User: The target is an XRE family transcriptional regulator: MEFETTIKERREAAGLTQAELAEAVGVTRQTILYVEKGEYNPSLELAWCIAREFDARIEDVFDLPETADDPM

The starting antibody Fv, numbered sequentially along each chain (H: heavy, L: light, target residues unprefixed), is: VH: QVQLVQSGAEVKKPGASVKVSCKASGYTFTSHAMNWMRQAPGQGLEWMGWIALLDRAATYADKFQGRVTFTLDTSISTAYMELSRLRSDDTAVYYCARISGSVLQGSALGIWGQGTLVTVSS VL: DVVMTQSPLSLPVTLGQPASISCRSSQSLLYGAGRNFLHWYLQKPGQSPQLLIYEASNRFSGVPDRFSGSGSGTDFTLKISRVEAEDVGVYYCMQSLELPKTFGQGTKLEIK

Folding the sequences together gives this model.
């Protein structure tokens, strides 16, 4: 299951490198790369740290598909 | 306030190892990477690497690869730098540091520990 | 590795006179929305480095306005409009765009 995120858009609008964001939230650049692509499901702690760096709520940064939010 | 407090000075013989601690307070310890630098007496600053505390993954500058290890103990909010196979030219003040704050202040290292002198002599 | 070159390496200055320190990088530090990944530090005798200027031109909190930074890309300058006795120490530029983070050699500022 991939998440849609606005991380890349937000990071680029702020003029930040992936390495810079990685340092700010305590992960590797590679982790940021995979999260931006939606290929990595971040822990709640990581999602919270990233959202806080953009002064945003988790749900504003990470969009789950509607079907993913209703598992059976 | 955000604070980094390092362990005290150490005197070591060549071939030994040293482990420097850096205790963080005033922030969520794992929410930022920790950088390590050193400065030999009368010399400039040299970045040794960093550890991504949330990922528990370290990046080492090539010069130190194979001799330095960064670790952490989250229960006491403490990062460690261990340098092995010490030589006399490893005599230096070792610093931990992190970025100043949020993305608004970029990647400048604004929060530094007080430094730990490690003396390597026979 | 990005090489950071400072000049001068020794800077004797008369109290109350201006001072200027140059920092050059081996590659551009300009990225994104016009940000320069170049920072200035002062290390006073016996102390840890302290941040003065971040991203080429922004004074860090608590830094007096006699300190200013300018430049872009590969050429950067730190200026002190009127040197005070408390400004003695070694000034470093650092780049944070590429790993490893790298520092200039340092400029030792002394009062004549």
């Amino acid at each position: 299951m991939e998440f849609e995120t606005t991380i890349k858009e937000r990071r680029e609008a702020a003029g930040l490198t992936q390495a810079e964001l990685a340092e700010a939230v305590g992960v590797t650049r590679q982790t940021i790369l995979y999260v931006e692509k939606g290929e990595y499901n971040p822990s709640l702690e990581l999602a919270w740290c990233i959202a806080r760096e953009f002064d945003a709520r988790i749900e504003d940064v990470f969009d789950l598909p509607e079907t993913a939010d209703d598992p059976m | 306030q955000v604070q980094l407090v390092q362990s005290g000075a150490e005197v070591k013989k060549p071939g030994a190892s040293v482990k420097v601690s850096c205790k963080a307070s005033g922030y969520t310890f794992t929410s930022h990477a920790m950088n390590w630098m050193r400065q030999a007496p009368g010399q400039g600053l040299e970045w040794m690497g960093w550890i991504a505390l949330l990922d528990r993954a370290a990046t080492y500058a090539d010069k130190f690869q194979g001799r330095v290890t960064f670790t952490l103990d989250t229960s006491i909010s403490t990062a460690y730098m261990e340098l092995s196979r010490l030589r006399s030219d490893d005599t230096a003040v070792y610093y931990c540091a992190r970025i100043s704050g949020s993305v608004l202040q970029g990647s400048a290292l604004g929060i530094w520990g007080q430094g730990t002198l490690v003396t390597v002599s026979s | 590795d990005v090489v950071m070159t400072q000049s001068p390496l020794s800077l004797p200055v008369t109290l109350g006179q201006p001072a200027s320190i140059s920092c050059r990088s081996s590659q551009s530090l300009l990225y994104g929305a016009g940000r320069n990944f170049l920072h200035w530090y002062l290390q006073k005798p016996g102390q840890s480095p302290q941040l003065l200027i971040y991203e080429a031109s922004n004074r860090f909190s608590g830094v007096p306005d006699r300190f200013s930074g300018s430049g872009s890309g590969t050429d950067f300058t730190l200026k002190i409009s009127r040197v005070e006795a408390e400004d003695v120490g070694v000034y470093y530029c650092m780049q944070s765009l590429e790993l490893p983070k790298t520092f200039g050699q340092g400029t030792k500022l002394e009062i004549k």

Reply: All structures and effects on binding here are computed, not measured, and reflect how a structure prediction model rates the interface.

User: What does H:D55N/H:S102T/H:L109M do?

Reply: It is computed to be unfavorable. In CDR-H2, H:D55 hydrogen-bonds to G26, T28 and T31, while the two CDR-H3 residues only graze the target. Neutral asparagine may accept the threonines' hydrogen bonds less well, but the variant has no reliable pose to confirm this.

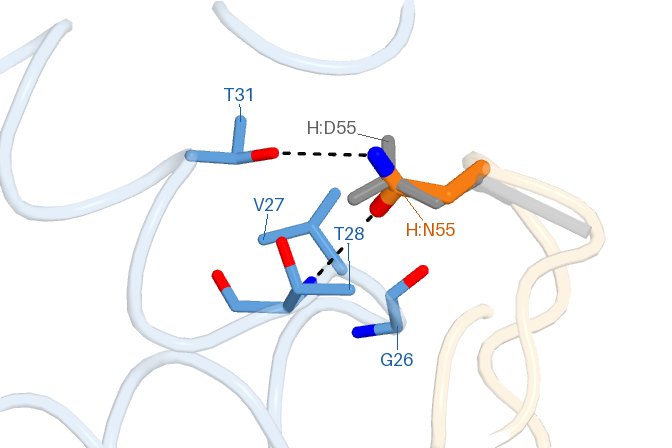
H:D55N beside G26, V27, T28 and T31, with the old side chain gray, the new orange and target residues blue. Dashes in these pictures mark polar contacts in a single prediction; the text follows the consensus of the predictions, so the two can differ.

User: And H:L54V/H:A57F/H:S107L?

Reply: This variant is predicted to bind more weakly. Originally, H:L54 lies against G26, V27, E45 and L46, and H:S107 against E20. The new placement is uncertain, but valine may lack reach, and phenylalanine may crowd T28.

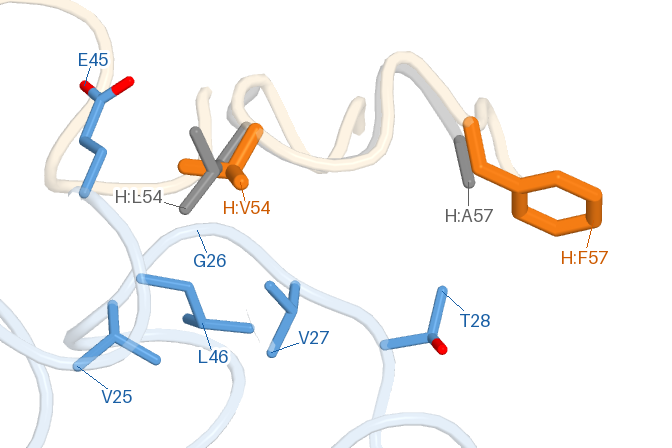
H:L54V/H:A57F near G26, V27, T28, E45 and L46.

User: How about H:N35R/H:A52M/H:V103I?

Reply: It is inferior by the score, so the start remains the incumbent. There, H:N35 hydrogen-bonds to E23, H:A52 meets V27, and H:V103 meets L16 and E53. Every replacement is larger, suggesting crowding, though no dependable pose emerges.

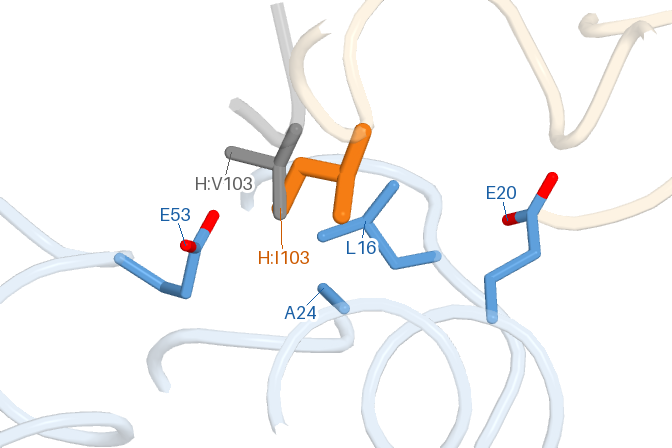
H:V103I near L16, E20, A24 and E53.

User: What about H:T30P/L:A33G?

Reply: The predicted effect is positive, making this the incumbent. Proline gives up threonine's hydrogen bond to E45, but nearby H:H32 gains a backbone bond with A24. Glycine in CDR-L1 loses only a faint touch on G15. Proline may usefully stiffen CDR-H1, although neither substitution is tested alone.

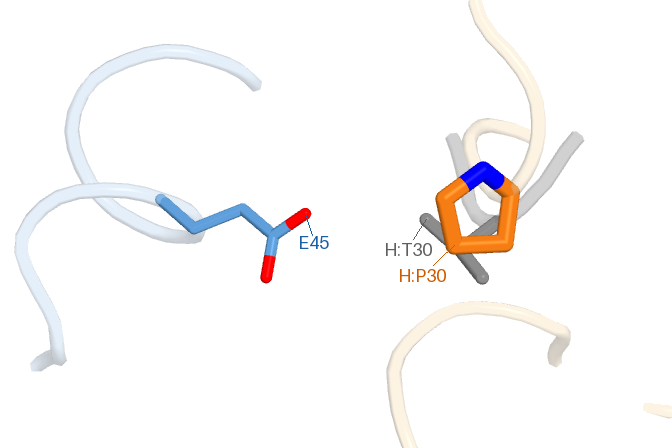
H:T30P beside E45.

User: How does H:D55G/H:L104Y/L:Y31F fare?

Reply: It is predicted to impair binding severely. Glycine removes the carboxylate facing T28 and T31, tyrosine adds bulk near A14, L16 and E53, and L:Y31, resting on T17, loses its hydroxyl. The missing carboxylate is a plausible cause, but the variant cannot be placed confidently.

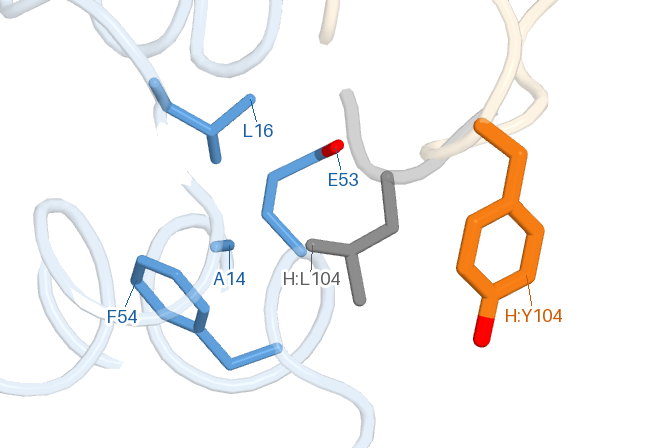
H:L104Y overlaid on the earlier design's pose, near A14, L16, E53 and F54.

User: And H:S31G/H:S107N/L:Y31N?

Reply: This is predicted to bind more tightly and becomes the incumbent. L:N31 trades tyrosine's packing on T17 for hydrogen bonds to E20 and the G15 backbone, while L:R35 loses its polar links to both. H:N107 bonds to the E20 backbone and leans on E23; H:G31 makes little contact. The two amides appear well suited to this polar patch.

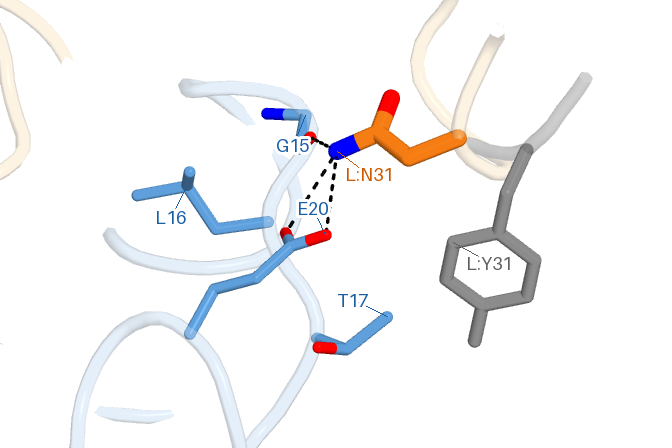
L:Y31N beside G15, L16, T17 and E20.

User: What does H:W50K/H:N107K do?

Reply: It is computed to be strongly unfavorable. The tryptophan and asparagine both rest against E23. Lysines might seem to suit that acidic residue, yet no credible pose results, suggesting that shape and hydrogen-bond geometry matter more here than added charge.

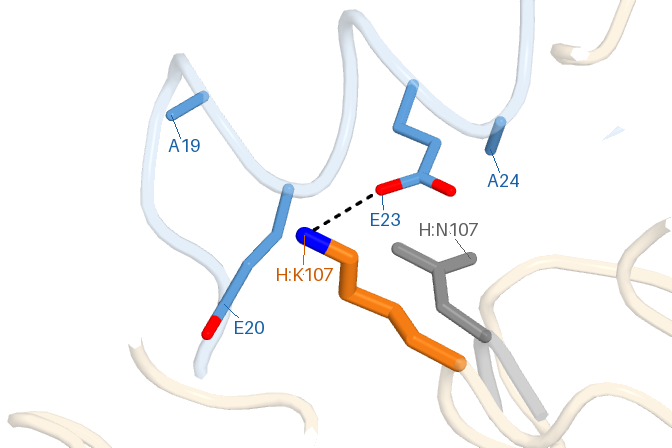
H:N107K near A19, E20, E23 and A24.

User: How about H:D55E/H:N107S?

Reply: The predicted effect is negative. Glutamate keeps aspartate's hydrogen bonds but no longer packs against T28. Serine loses the E20 backbone bond and the E23 contact, and L:N31 loses its bond to E20. A thinner network around E20 may be responsible, though the longer acid could contribute.

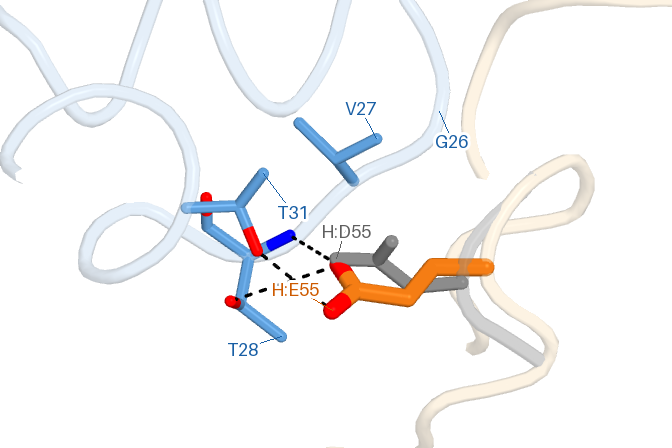
H:D55E beside G26, V27, T28 and T31.

User: And H:F29Y/H:L54Y/L:N31M?

Reply: It is far inferior by the score. In the incumbent, H:F29 touches W48, and H:L54 nestles among V25, V27, E45, L46 and C49. Tyrosine may overfill leucine's site, and methionine cannot reproduce the amide bonds of L:N31. Without a trustworthy pose, the cause stays uncertain.

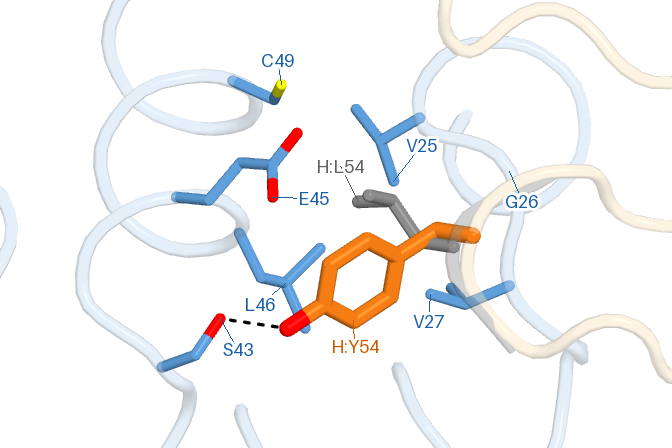
H:L54Y among V25, V27, E45, L46 and C49.

User: What happens with H:H32Y/H:I99R/L:F37T?

Reply: It is computed to be about neutral, so the incumbent stays. In CDR-H3, arginine keeps isoleucine's A24 contact and adds a hydrogen bond to that backbone and a salt bridge to E53, but approaches positively charged R52. H:Y32 exchanges bonds to A24 and V25 for contact with R52, and L:T37 scarcely reaches E20. Gains and losses may cancel.

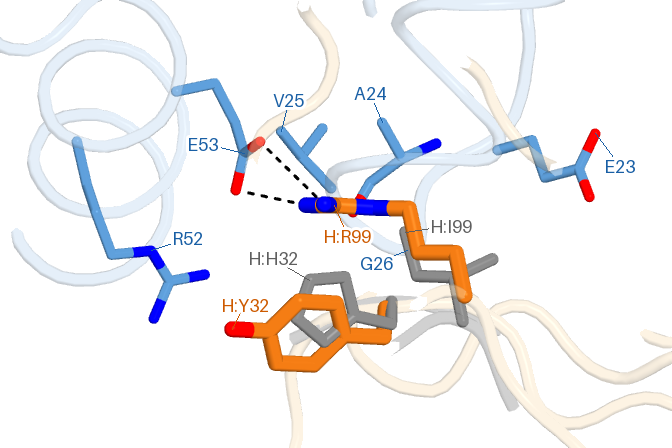
H:H32Y/H:I99R near A24, V25, R52 and E53.

User: What about H:H32N/H:V103I/L:G33L?

Reply: Predicted binding is essentially unchanged, and nothing is carried forward. H:N32 keeps the backbone pairing with A24 and V25, H:I103 repeats valine's contacts, and L:L33 adds packing against G15 and L16. Hydrogen bonds lost elsewhere, to E20, E23 and T28, may offset that gain.

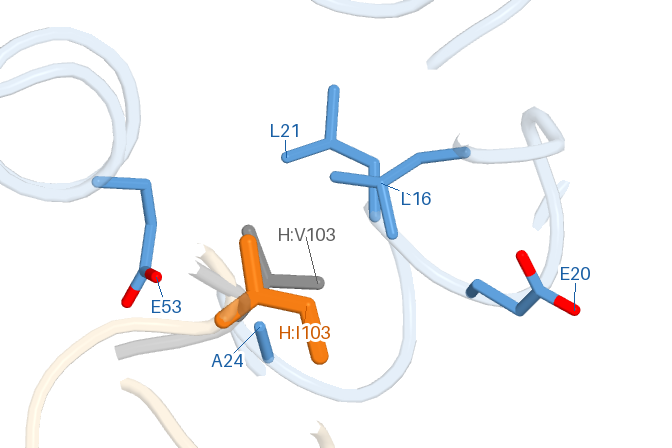
H:V103I near L16, E20, L21, A24 and E53.

User: How does H:F29E/H:H32Y/H:I99R fare?

Reply: It is predicted to improve binding and becomes the incumbent. H:R99 again links A24 and E53, while H:Y32 gives up histidine's bonds. H:E29 retains the W48 contact, and H:P30 settles against W48 and C49. Since H:H32Y/H:I99R is neutral alongside L:F37T, the difference could reflect either adding H:E29 or keeping L:F37.

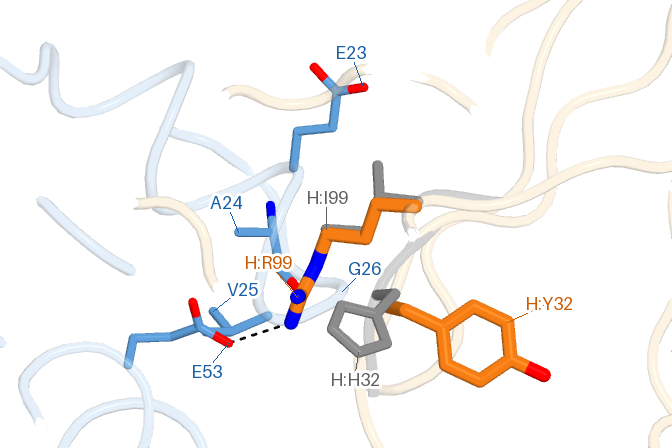
H:H32Y/H:I99R near E23, A24, V25, G26 and E53.

User: And H:S100G/H:G101S/L:F37T?

Reply: It is superior by the score and takes over as incumbent. The contacts do not readily explain why: the new residues hardly engage the target, L:T37 loses phenylalanine's packing on E20, and H:V103 loses its L16 contact and its bond to E53. However, H:N107 gains a bond to the A24 backbone, so moving the glycine may let CDR-H3 settle differently.

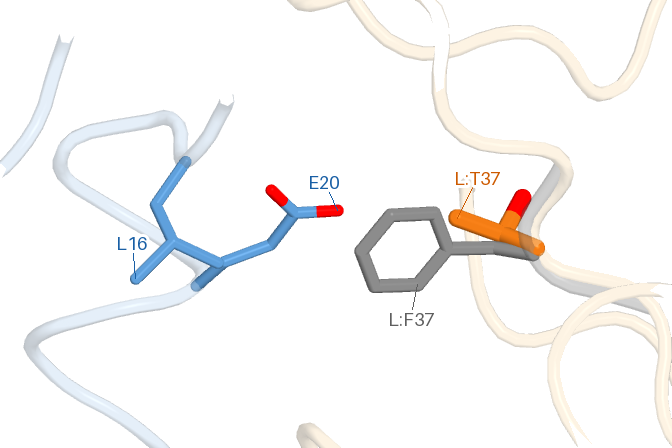
L:F37T near L16 and E20.

User: What does H:L53G/H:R99K/L:R35H do?

Reply: It is predicted to bind much more weakly. Lysine keeps the E53 salt bridge but loses arginine's bond to the A24 backbone, and L:H35 loses the bond to the A14 backbone. H:G53, like leucine, only brushes G26, yet neighboring H:D55 loosens its hold on T28. Both the lost arginine bonds and a more flexible CDR-H2 may contribute.

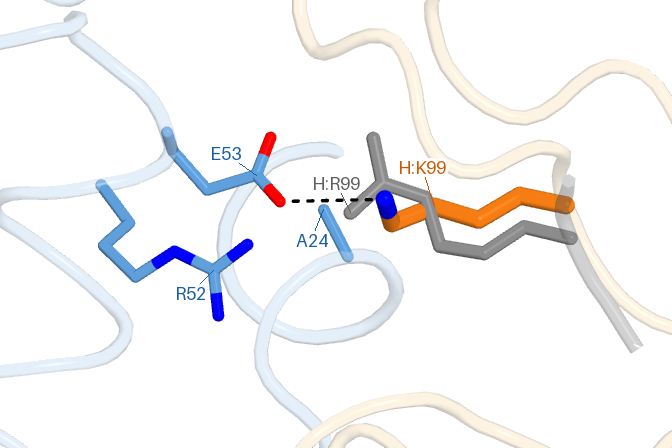
H:R99K beside A24, R52 and E53.

User: How about H:P30L/H:R99P/L:G33N?

Reply: The predicted effect is strongly negative, so the incumbent stands. H:P99 has neither charge nor hydrogen-bond donors, and the links to A24 and E53 disappear. H:L30 only skims E45 and C49, where proline sits snugly. New contact between L:N33 and G15 apparently cannot compensate.

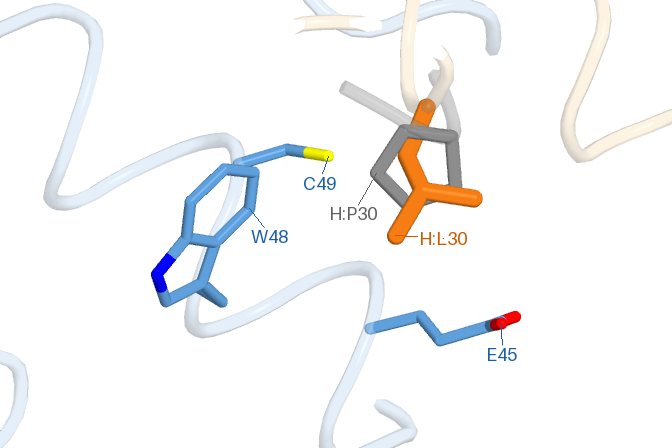
H:P30L near E45, W48 and C49.

User: Which design is best overall?

Reply: The incumbent, carrying H:F29E/H:T30P/H:S31G/H:H32Y/H:I99R/H:S100G/H:G101S/H:S107N and L:Y31N/L:A33G/L:F37T, is far superior to the start by the score, with a confidently predicted interface.

Its sequence is: VH: QVQLVQSGAEVKKPGASVKVSCKASGYTEPGYAMNWMRQAPGQGLEWMGWIALLDRAATYADKFQGRVTFTLDTSISTAYMELSRLRSDDTAVYYCARRGSSVLQGNALGIWGQGTLVTVSS VL: DVVMTQSPLSLPVTLGQPASISCRSSQSLLNGGGRNTLHWYLQKPGQSPQLLIYEASNRFSGVPDRFSGSGSGTDFTLKISRVEAEDVGVYYCMQSLELPKTFGQGTKLEIK

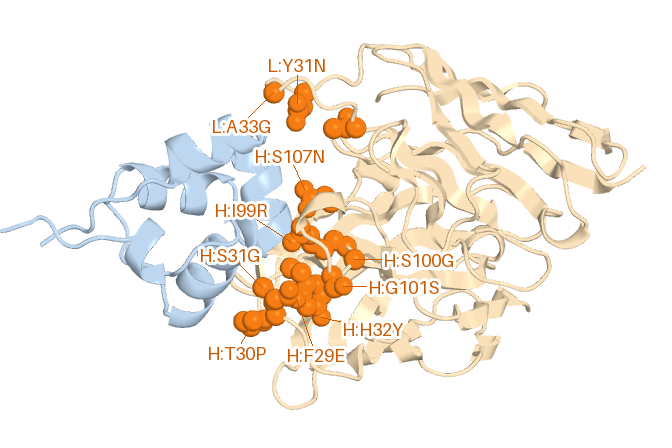
The whole final complex, with the target pale blue, the binder pale orange and side chains differing from the start as orange spheres.

User: What does this target want from a binder?

Reply: The predictions favor a CDR-H2 that pairs with the G26 backbone, with aliphatic H:L54 against E45 and L46, small H:A52 against V27, and the short carboxylate of H:D55 bonding to T28 and T31.

Around acidic E20 and E23, they favor amides at H:N107 and L:N31, supported by the H:W50 ring and a salt bridge from L:K101. Arginine appears useful where it reaches target backbone: H:R99 bonds to A24 while pairing with E53, and L:R35 bonds to A14. In CDR-H1, compact H:P30 fits against E45 and C49, and H:E29 forms a salt bridge with R52 in the final model.

The predictions disfavor variants that replace H:L54, H:D55 or H:R99, enlarge H:N35 and H:A52, or put lysines at H:W50 and H:N107. Because substitutions always come in groups, these preferences are inferences, but they suggest that matching this target's charge is not enough without close fit and well-placed hydrogen bonds.